# Side-chain substitutions in an antibody Fv modelled against a Bacteroidota RNA-binding protein

The target was an RNA-binding protein, or possibly one domain of it, from unclassified Bacteroidota. The site was a largely helical surface on which hydrophobic residues lay among polar and charged ones.

Target sequence: MSDELKLKLLLKMMFREMSLDRRFQETKVYGIWESTVGEAVAKRTQNLRVQNGTLYVSVDSSVLRSELQYAKYRLIRLLNSKMRSDAIKDIVFH

Starting antibody Fv: VH: EVQLVESGGGLVQPGGSLRLSCAASGYTLRTYDVHWVRQAPGKGLEWVGYNNLSIGDSNYNEKFKGRFTISSDKSKNTAYLQMNSLRAEDTAVYYCSRMDIIYGLDYWGQGTLVTVSS VL: DIQMTQSPSSLSASVGDRVTITCRASQADYIWVAWYQQKPGKAPKLLIYSNSKLGTGVPSRFSGSGSGTDFTLTISSLQPEDFATYYCQEDYSDPLTFGQGTKVEIK

Folding the sequences together gives this model.
């Protein structure tokens, strides 16, 4: 097996591992949502999805959505701290 | 009604160990993290750390890493602070408090006194 | 780490006085500040969260304000039950940081 082919295989394996690790880190947020926001907020969360470092949150109360918006960066920090990563870059509330 | 009750404080010699308990009622411990805060006599509030039940890990004020361990038992709805290698400067009232993402540390226990003295 | 520098460390005031306590953060980014009241022998009680919002059951004579690195707690007309120690607290990064406290005493 040529050195060039060995390098190509190694690089391909490395990129695959990075992609799987990123998605794993992102999905951790689903397991910690309630312990981060509390039971009351979690019960009003209709949908929760992560894509490309952005957490999309659907909340059924406009007042609660507004309060969470004020706490957005604190929430990002707490989620990432609990996940021991920087997987969440932004949160969108709707 | 949300309540937090600390227990397990007392007199201990330097180098000794002590475990504090924080019993929660009116809510389920796994839905809110419990933080530990201490206050030396006549001094201000000092954050100790918390336990994350979701991933089974803890975050500490660096000052206490290696000597203090925070854990929880969800079956008893109770958080714990294990303190080892105690020093005179660890003499304080130890509080537990619940962290709410919107309100912060919104409920506090009444505290338990730890005295480290020969 | 964020450092919270609270001033003054103590003050004396009369019932009816306007009292202002300040808290300065060492960094400006995304600061969320809470204020707590603590009476002797009691646990702290939340007064202000999210810089300016009143905690449950907190009288309207208490107010919070601030932006950037400078935050204030104001008591518009001091009452006898307001003689206590007040703490600011931030939750931007680990560790959570309290100010060193301001003791408000009767003159």
């Amino acid at each position: 097996m040529s050195d060039e082919l060995k390098l190509k295989l190694l690089l391909k394996m490395m990129f695959r591992e990075m992609s799987l690790d990123r998605r794993f880190q992102e999905t951790k947020v689903y397991g910690i949502w309630e312990s981060t926001v509390g039971e009351a907020v979690a019960k009003r969360t209709q949908n929760l999805r992560v894509q490309n470092g952005t957490l999309y949150v659907s909340v059924d109360s406009s007042v609660l959505r507004s309060e969470l918006q004020y706490a957005k960066y604190r929430l990002i920090r707490l989620l990432n701290s609990k996940m021991r990563s920087d997987a969440i870059k932004d949160i969108v509330f709707h | 009604e949300v309540q937090l009750v600390e227990s397990g404080g007392g007199l201990v010699q330097p180098g000794g160990s002590l475990r504090l308990s924080c019993a929660a009622s009116g809510y389920t411990l796994r839905t809110y993290d419990v933080h530990w805060v201490r206050q030396a006599p006549g001094k201000g509030l000092e954050w100790v750390g918390y336990n994350n039940l979701s991933i089974g890990d803890s975050n500490y004020n660096e000052k206490f890493k290696g000597r203090f361990t925070i854990s929880s038992d969800k079956s008893k709805n109770t958080a714990y602070l294990q303190m080892n290698s105690l020093r005179a400067e660890d003499t304080a009232v130890y509080y537990c408090s619940r962290m709410d993402i919107i309100y912060g540390l919104d409920y506090w226990g009444q505290g338990t006194l730890v005295t480290v003295s020969s | 780490d964020i450092q919270m520098t609270q001033s003054p460390s103590s003050l004396s005031a009369s019932v009816g006085d306007r009292v202002t306590i300040t808290c300065r953060a060492s960094q400006a980014d995304y600061i969320w500040v809470a204020w707590y009241q603590q009476k002797p022998g009691k646990a702290p009680k939340l007064l202000i969260y999210s810089n300016s919002k009143l905690g449950t059951g907190v009288p309207s004579r208490f107010s919070g304000s601030g932006s950037g690195t400078d935050f204030t707690l104001t008591i518009s007309s001091l009452q006898p039950e307001d003689f206590a120690t007040y703490y600011c607290q931030e939750d931007y990064s680990d560790p959570l940081t309290f100010g060193q406290g301001t003791k408000v005493e009767i003159k």

All structures and binding outcomes were computed, and none was measured. Numbering runs sequentially along each chain rather than following an antibody scheme, and residues without a heavy-chain or light-chain label belong to the target. Each candidate was built on, and compared with, the best design so far. Initially this was the starting Fv, which could not be placed reliably on the target.

## 1. Heavy-chain I102L

Heavy-chain I102L undermined the predicted interaction. The substitution moved a branch point within a hydrophobic CDR-H3 side chain, but neither version had a dependable binding geometry, so no contact explained the decline.

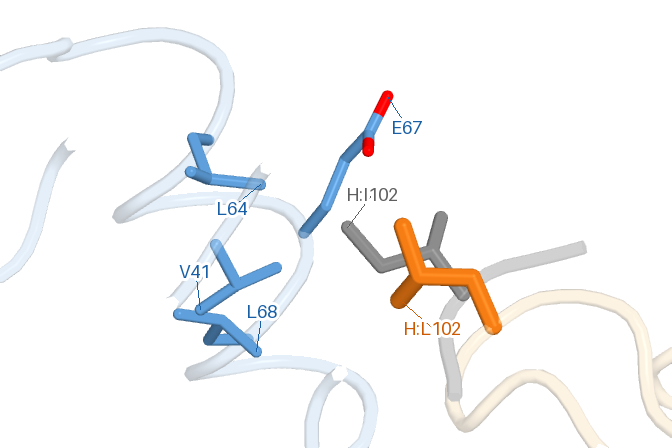
Heavy-chain I102L with target V41, L64, E67 and L68, showing the old side chain in gray, the new in orange and target residues in blue. Each close-up shows one of several predicted models, with close polar atoms joined by dashes; the text follows the consensus of the predictions, so the two can differ.

## 2. Light-chain S93G

Light-chain S93G was predicted to give a worse binder. Glycine removed a hydroxyl from CDR-L3 and allowed more backbone freedom, but the complex remained too uncertain to reveal a cause.

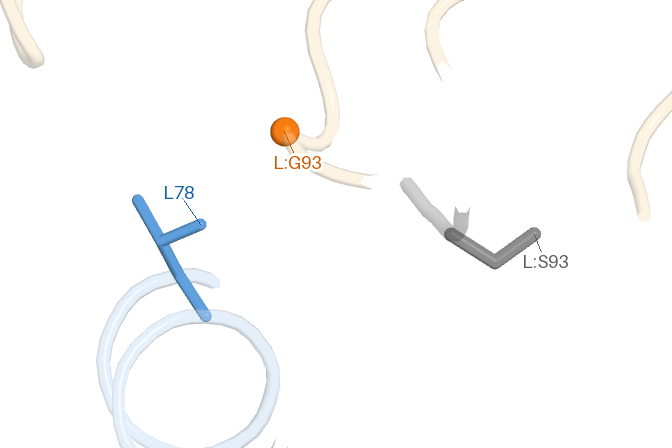
Light-chain S93G with target L78, the old binder overlaid on the new pose.

## 3. Light-chain S50T

Carrying light-chain S50T, the Fv was expected to bind less readily. Threonine kept the hydroxyl at this CDR-L2 position and added a methyl group, without settling how the antibody docked.

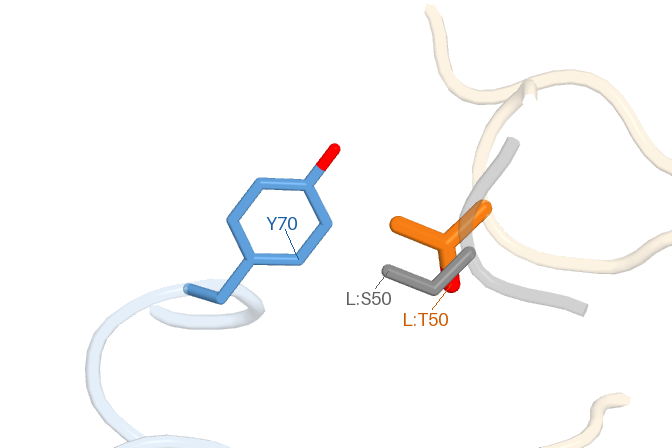
Light-chain S50T with target Y70.

## 4. Light-chain Y92F

When light-chain Y92F was introduced, the modelled complex was weaker. This CDR-L3 residue kept its ring and lost its hydroxyl, although no lost hydrogen bond could be identified without a trustworthy pose.

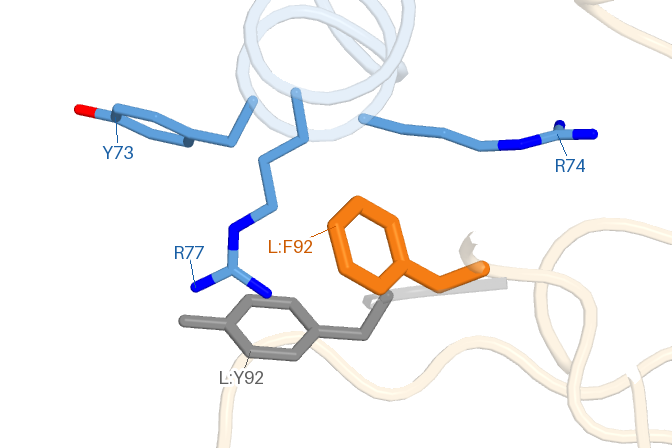
Light-chain Y92F with target Y73, R74 and R77.

## 5. Heavy-chain I101L

As a result of heavy-chain I101L, predicted affinity decreased. Leucine offered the same hydrophobic volume in a different shape, and this rearrangement of CDR-H3 left the orientation unresolved.

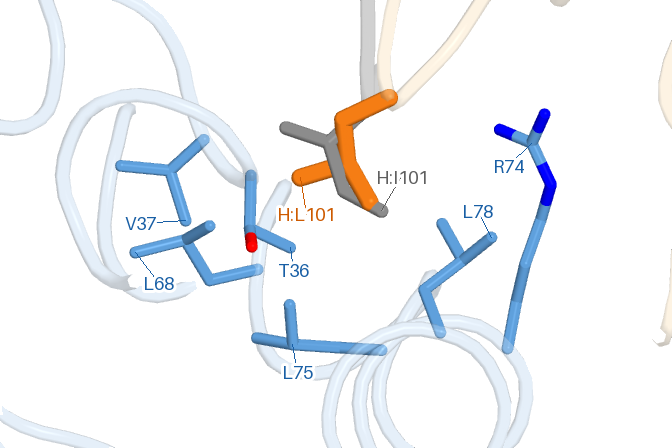
Heavy-chain I101L with target V37, R74, L75 and L78.

## 6. Heavy-chain Y32R + light-chain S93A

Computed affinity following heavy-chain Y32R + light-chain S93A turned out lower. CDR-H1 exchanged an aromatic ring for a positive charge while CDR-L3 lost a hydroxyl. No credible pose emerged, and the two effects could not be separated.

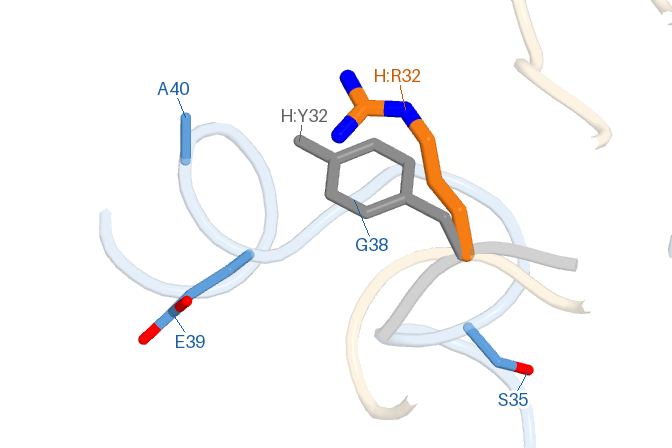
Heavy-chain Y32R with target S35, G38, E39 and A40.

## 7. Heavy-chain D57N + light-chain Y92G

Due to heavy-chain D57N + light-chain Y92G, the predicted interaction suffered. The pair removed a negative charge from CDR-H2 and a ring from CDR-L3. Docking was still ambiguous, and neither substitution could be singled out.

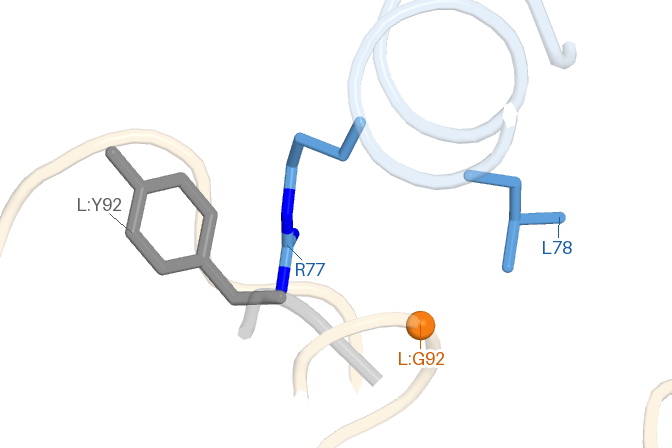
Light-chain Y92G with target R77 and L78, the old binder overlaid on the new pose.

## 8. Heavy-chain S54P

Heavy-chain S54P was predicted to be roughly neutral. Proline restricts the backbone, but placing it in CDR-H2 did not define the complex. The starting Fv remained the best design so far.

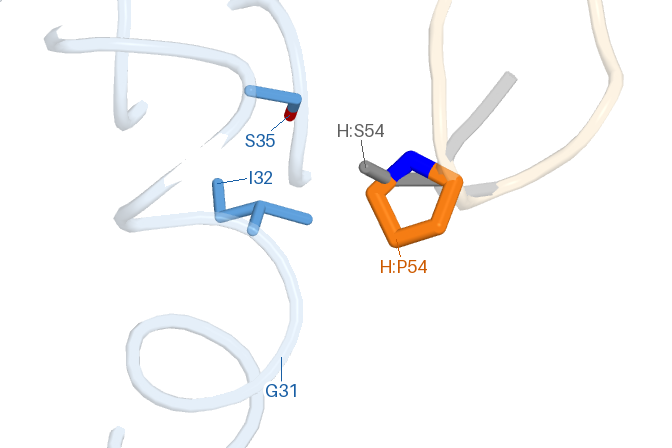
Heavy-chain S54P with target G31, I32 and S35.

## 9. Heavy-chain I101V

Carrying heavy-chain I101V, the Fv was expected to bind more readily. A well-defined pose appeared where isoleucine had given none: the CDR-H3 valine nestled against V37, L75 and L78, and its backbone formed a hydrogen bond with R74.

Isoleucine and leucine are each one carbon larger than valine, which suggested that this hydrophobic patch had room only for a compact side chain. The candidate became the best design so far.

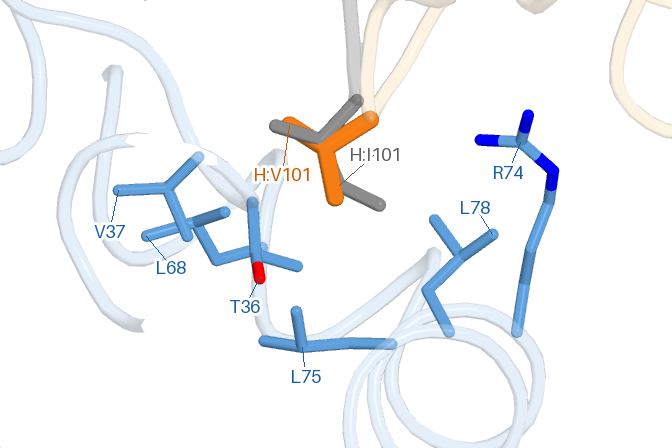
Heavy-chain I101V with target V37, R74, L75 and L78.

## 10. Light-chain S93W

When light-chain S93W was introduced, the modelled complex was much weaker. Serine had only grazed R77, yet with tryptophan the Fv could no longer be positioned reliably. The indole may have crowded CDR-L3, although size could not explain why glycine had also fared poorly here in the starting Fv.

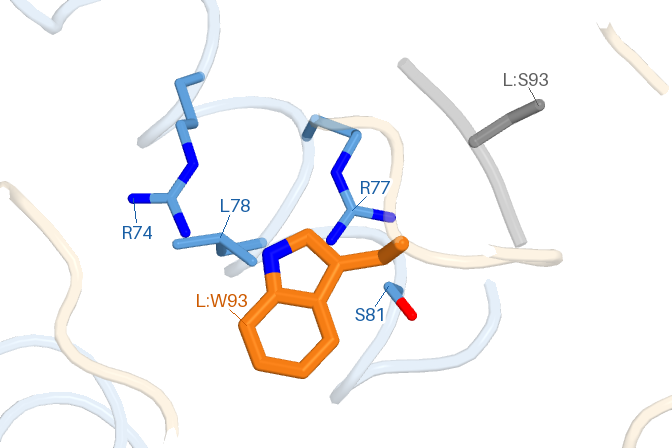
Light-chain S93W with target R74, R77, L78 and S81, the variant overlaid on the earlier design's pose.

## 11. Heavy-chain T31S

As a result of heavy-chain T31S, predicted affinity increased. In CDR-H1, threonine had merely brushed E34, S35, G38 and E39, whereas serine rested against G38 and E39. Losing a methyl group plausibly let the loop approach the backbone exposed at the target's glycine. The substitution was carried forward.

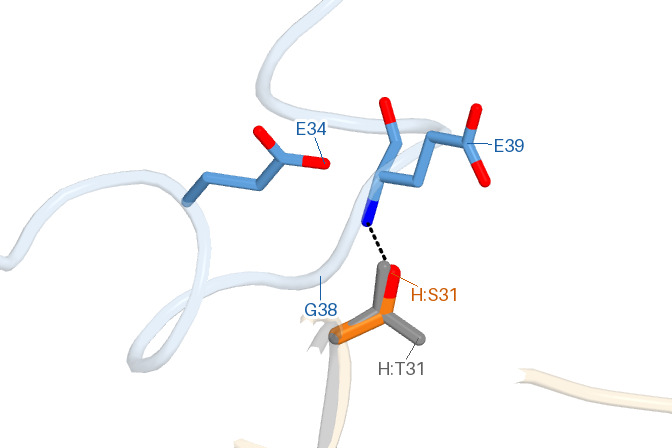
Heavy-chain T31S with target E34, G38 and E39.

## 12. Heavy-chain D57W

Computed affinity following heavy-chain D57W turned out lower. The CDR-H2 aspartate had formed a salt bridge with R84, and with tryptophan the whole docking arrangement became uncertain. The large fused ring may have been hard to accommodate there.

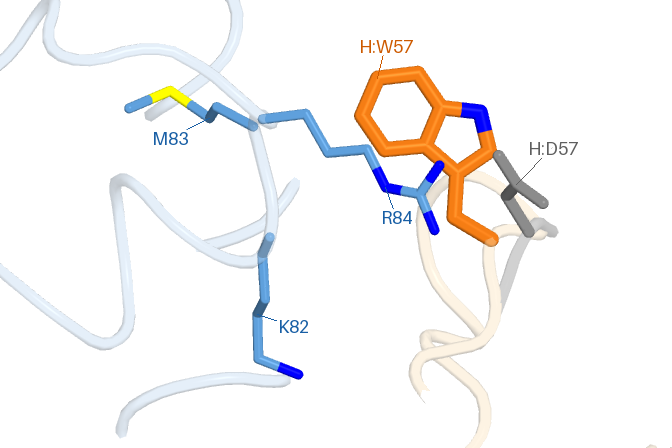
Heavy-chain D57W with target K82, M83 and R84.

## 13. Heavy-chain S58W

Heavy-chain S58W undermined the predicted interaction. This CDR-H2 residue bonded to R84 through its backbone both before and after, so the indole added no contact of its own.

Its surroundings shifted, however. Heavy-chain N52 lost its packing and hydrogen bond with K82, and heavy-chain S54 left I32. New contacts from heavy-chain T28, I55 and D57, to E39, S35 and K82 respectively, apparently did not compensate.

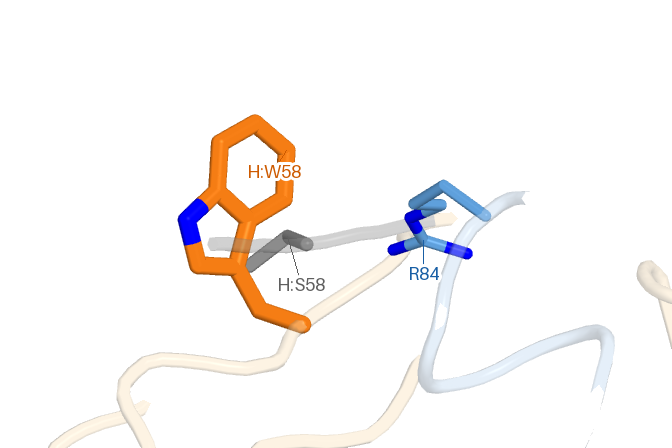
Heavy-chain S58W with target R84.

## 14. Light-chain W32D + K53R

Light-chain W32D + K53R was predicted to give a better binder. In CDR-L1, tryptophan had lain against R74, whereas aspartate formed a hydrogen bond to that residue's backbone. In CDR-L2, arginine preserved lysine's packing against Y70 and added a salt bridge to E67, perhaps through its longer reach.

Heavy-chain M99 also gained packing against L78, while R74 acquired a hydrogen bond from the backbone of heavy-chain I102 and packing from light-chain D91. Heavy-chain S31 lost its packing on E39, heavy-chain N52 its hydrogen bond to K82, and heavy-chain S54 its contact with I32. Both substitutions were retained, and neither could be credited alone.

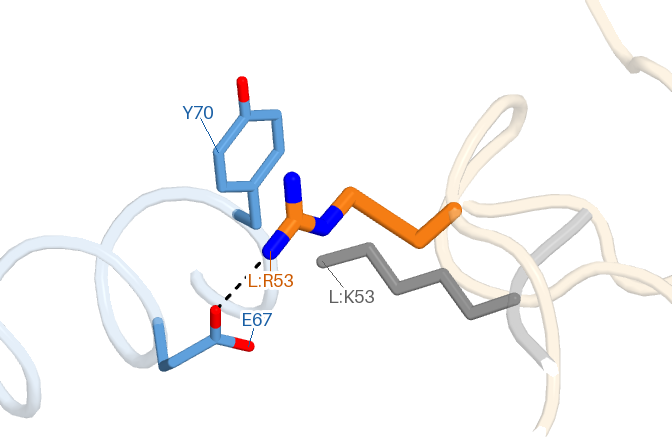
Light-chain K53R with target E67 and Y70.

## 15. Heavy-chain Y50I + light-chain D91E

Carrying heavy-chain Y50I + light-chain D91E, the Fv was expected to bind far less readily. The CDR-H2 tyrosine had formed a hydrogen bond with S81, whereas isoleucine, lacking a hydroxyl, made no consistent contact. The CDR-L3 aspartate had formed salt bridges with both R74 and R77, but the longer glutamate engaged only R74.

Light-chain Y92 gained packing against R74, but heavy-chain R30 lost its salt bridge to E39, and heavy-chain N52 and M99 ceased packing against K82 and L78. Either substitution could have driven the decline.

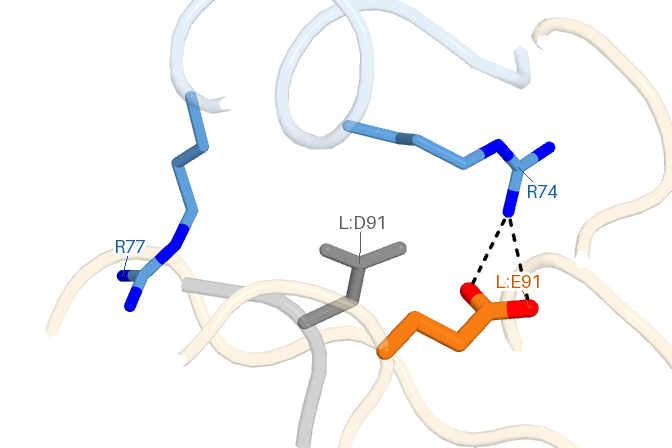
Light-chain D91E with target R74 and R77.

## 16. Heavy-chain D57F

When heavy-chain D57F was introduced, the modelled complex was much tighter. The salt bridge to R84 gave way to a phenyl ring lying against S81, K82 and R84, and heavy-chain R30 lost its salt bridge to E39.

Lysine and arginine have long aliphatic stems that can support an aromatic ring, and this packing probably outweighed the lost charge pairs. Since tryptophan had fared poorly here, ring size or shape seemed to matter. The substitution was kept.

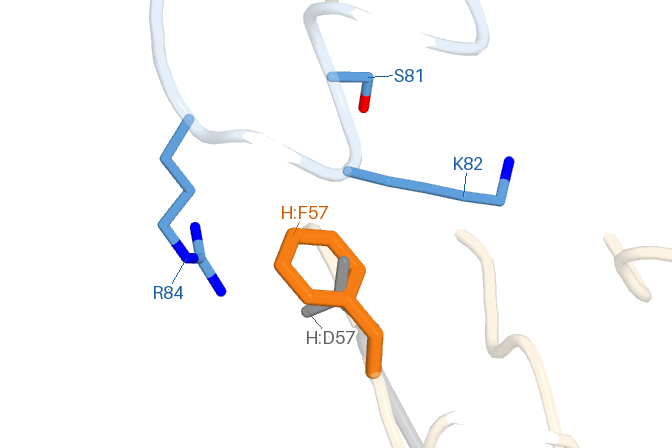
Heavy-chain D57F with target S81, K82 and R84.

## What the target wanted from a binder

The best design overall combined heavy-chain T31S + D57F + I101V with light-chain W32D + K53R. It had a confidently modelled interface and far better predicted binding than the starting Fv.

Final sequences: VH: EVQLVESGGGLVQPGGSLRLSCAASGYTLRSYDVHWVRQAPGKGLEWVGYNNLSIGFSNYNEKFKGRFTISSDKSKNTAYLQMNSLRAEDTAVYYCSRMDVIYGLDYWGQGTLVTVSS VL: DIQMTQSPSSLSASVGDRVTITCRASQADYIDVAWYQQKPGKAPKLLIYSNSRLGTGVPSRFSGSGSGTDFTLTISSLQPEDFATYYCQEDYSDPLTFGQGTKVEIK

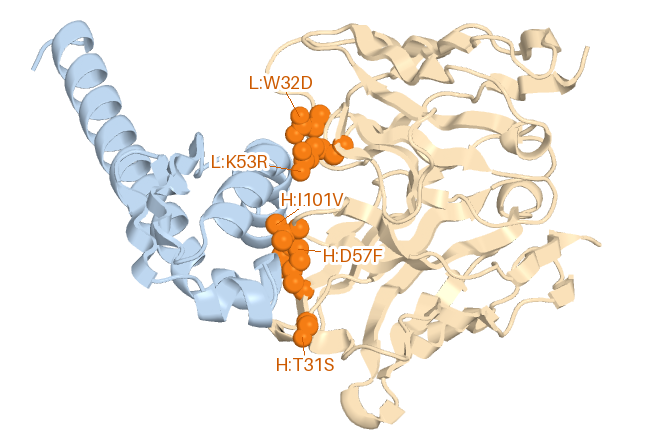
The final complex, with the target in pale blue, the binder in pale orange and side chains differing from the start as orange spheres.

The predictions favored a hydrophobic centre, with compact heavy-chain V101 against V37, L75 and L78, flanked by heavy-chain M99 on L78 and heavy-chain I102 on E67 and L68. They also favored a single aromatic ring at heavy-chain 57, across S81, K82 and R84, and a small serine at heavy-chain 31.

Around this centre, the preferred model matched charges. Light-chain D91 paired with R74 and R77, light-chain D94 with R77, heavy-chain D33 with K82, and light-chain R53 with E67. Hydroxyls linked heavy-chain Y50 to S81 and light-chain S50 to the backbone of Y70. Several of these residues were never varied alone, so their individual importance remained an inference.

The predictions disfavored tryptophan at heavy-chain 57, heavy-chain 58 and light-chain 93, as well as isoleucine or leucine in place of valine at heavy-chain 101. They also argued against removing the heavy-chain Y50 hydroxyl and lengthening light-chain D91 together.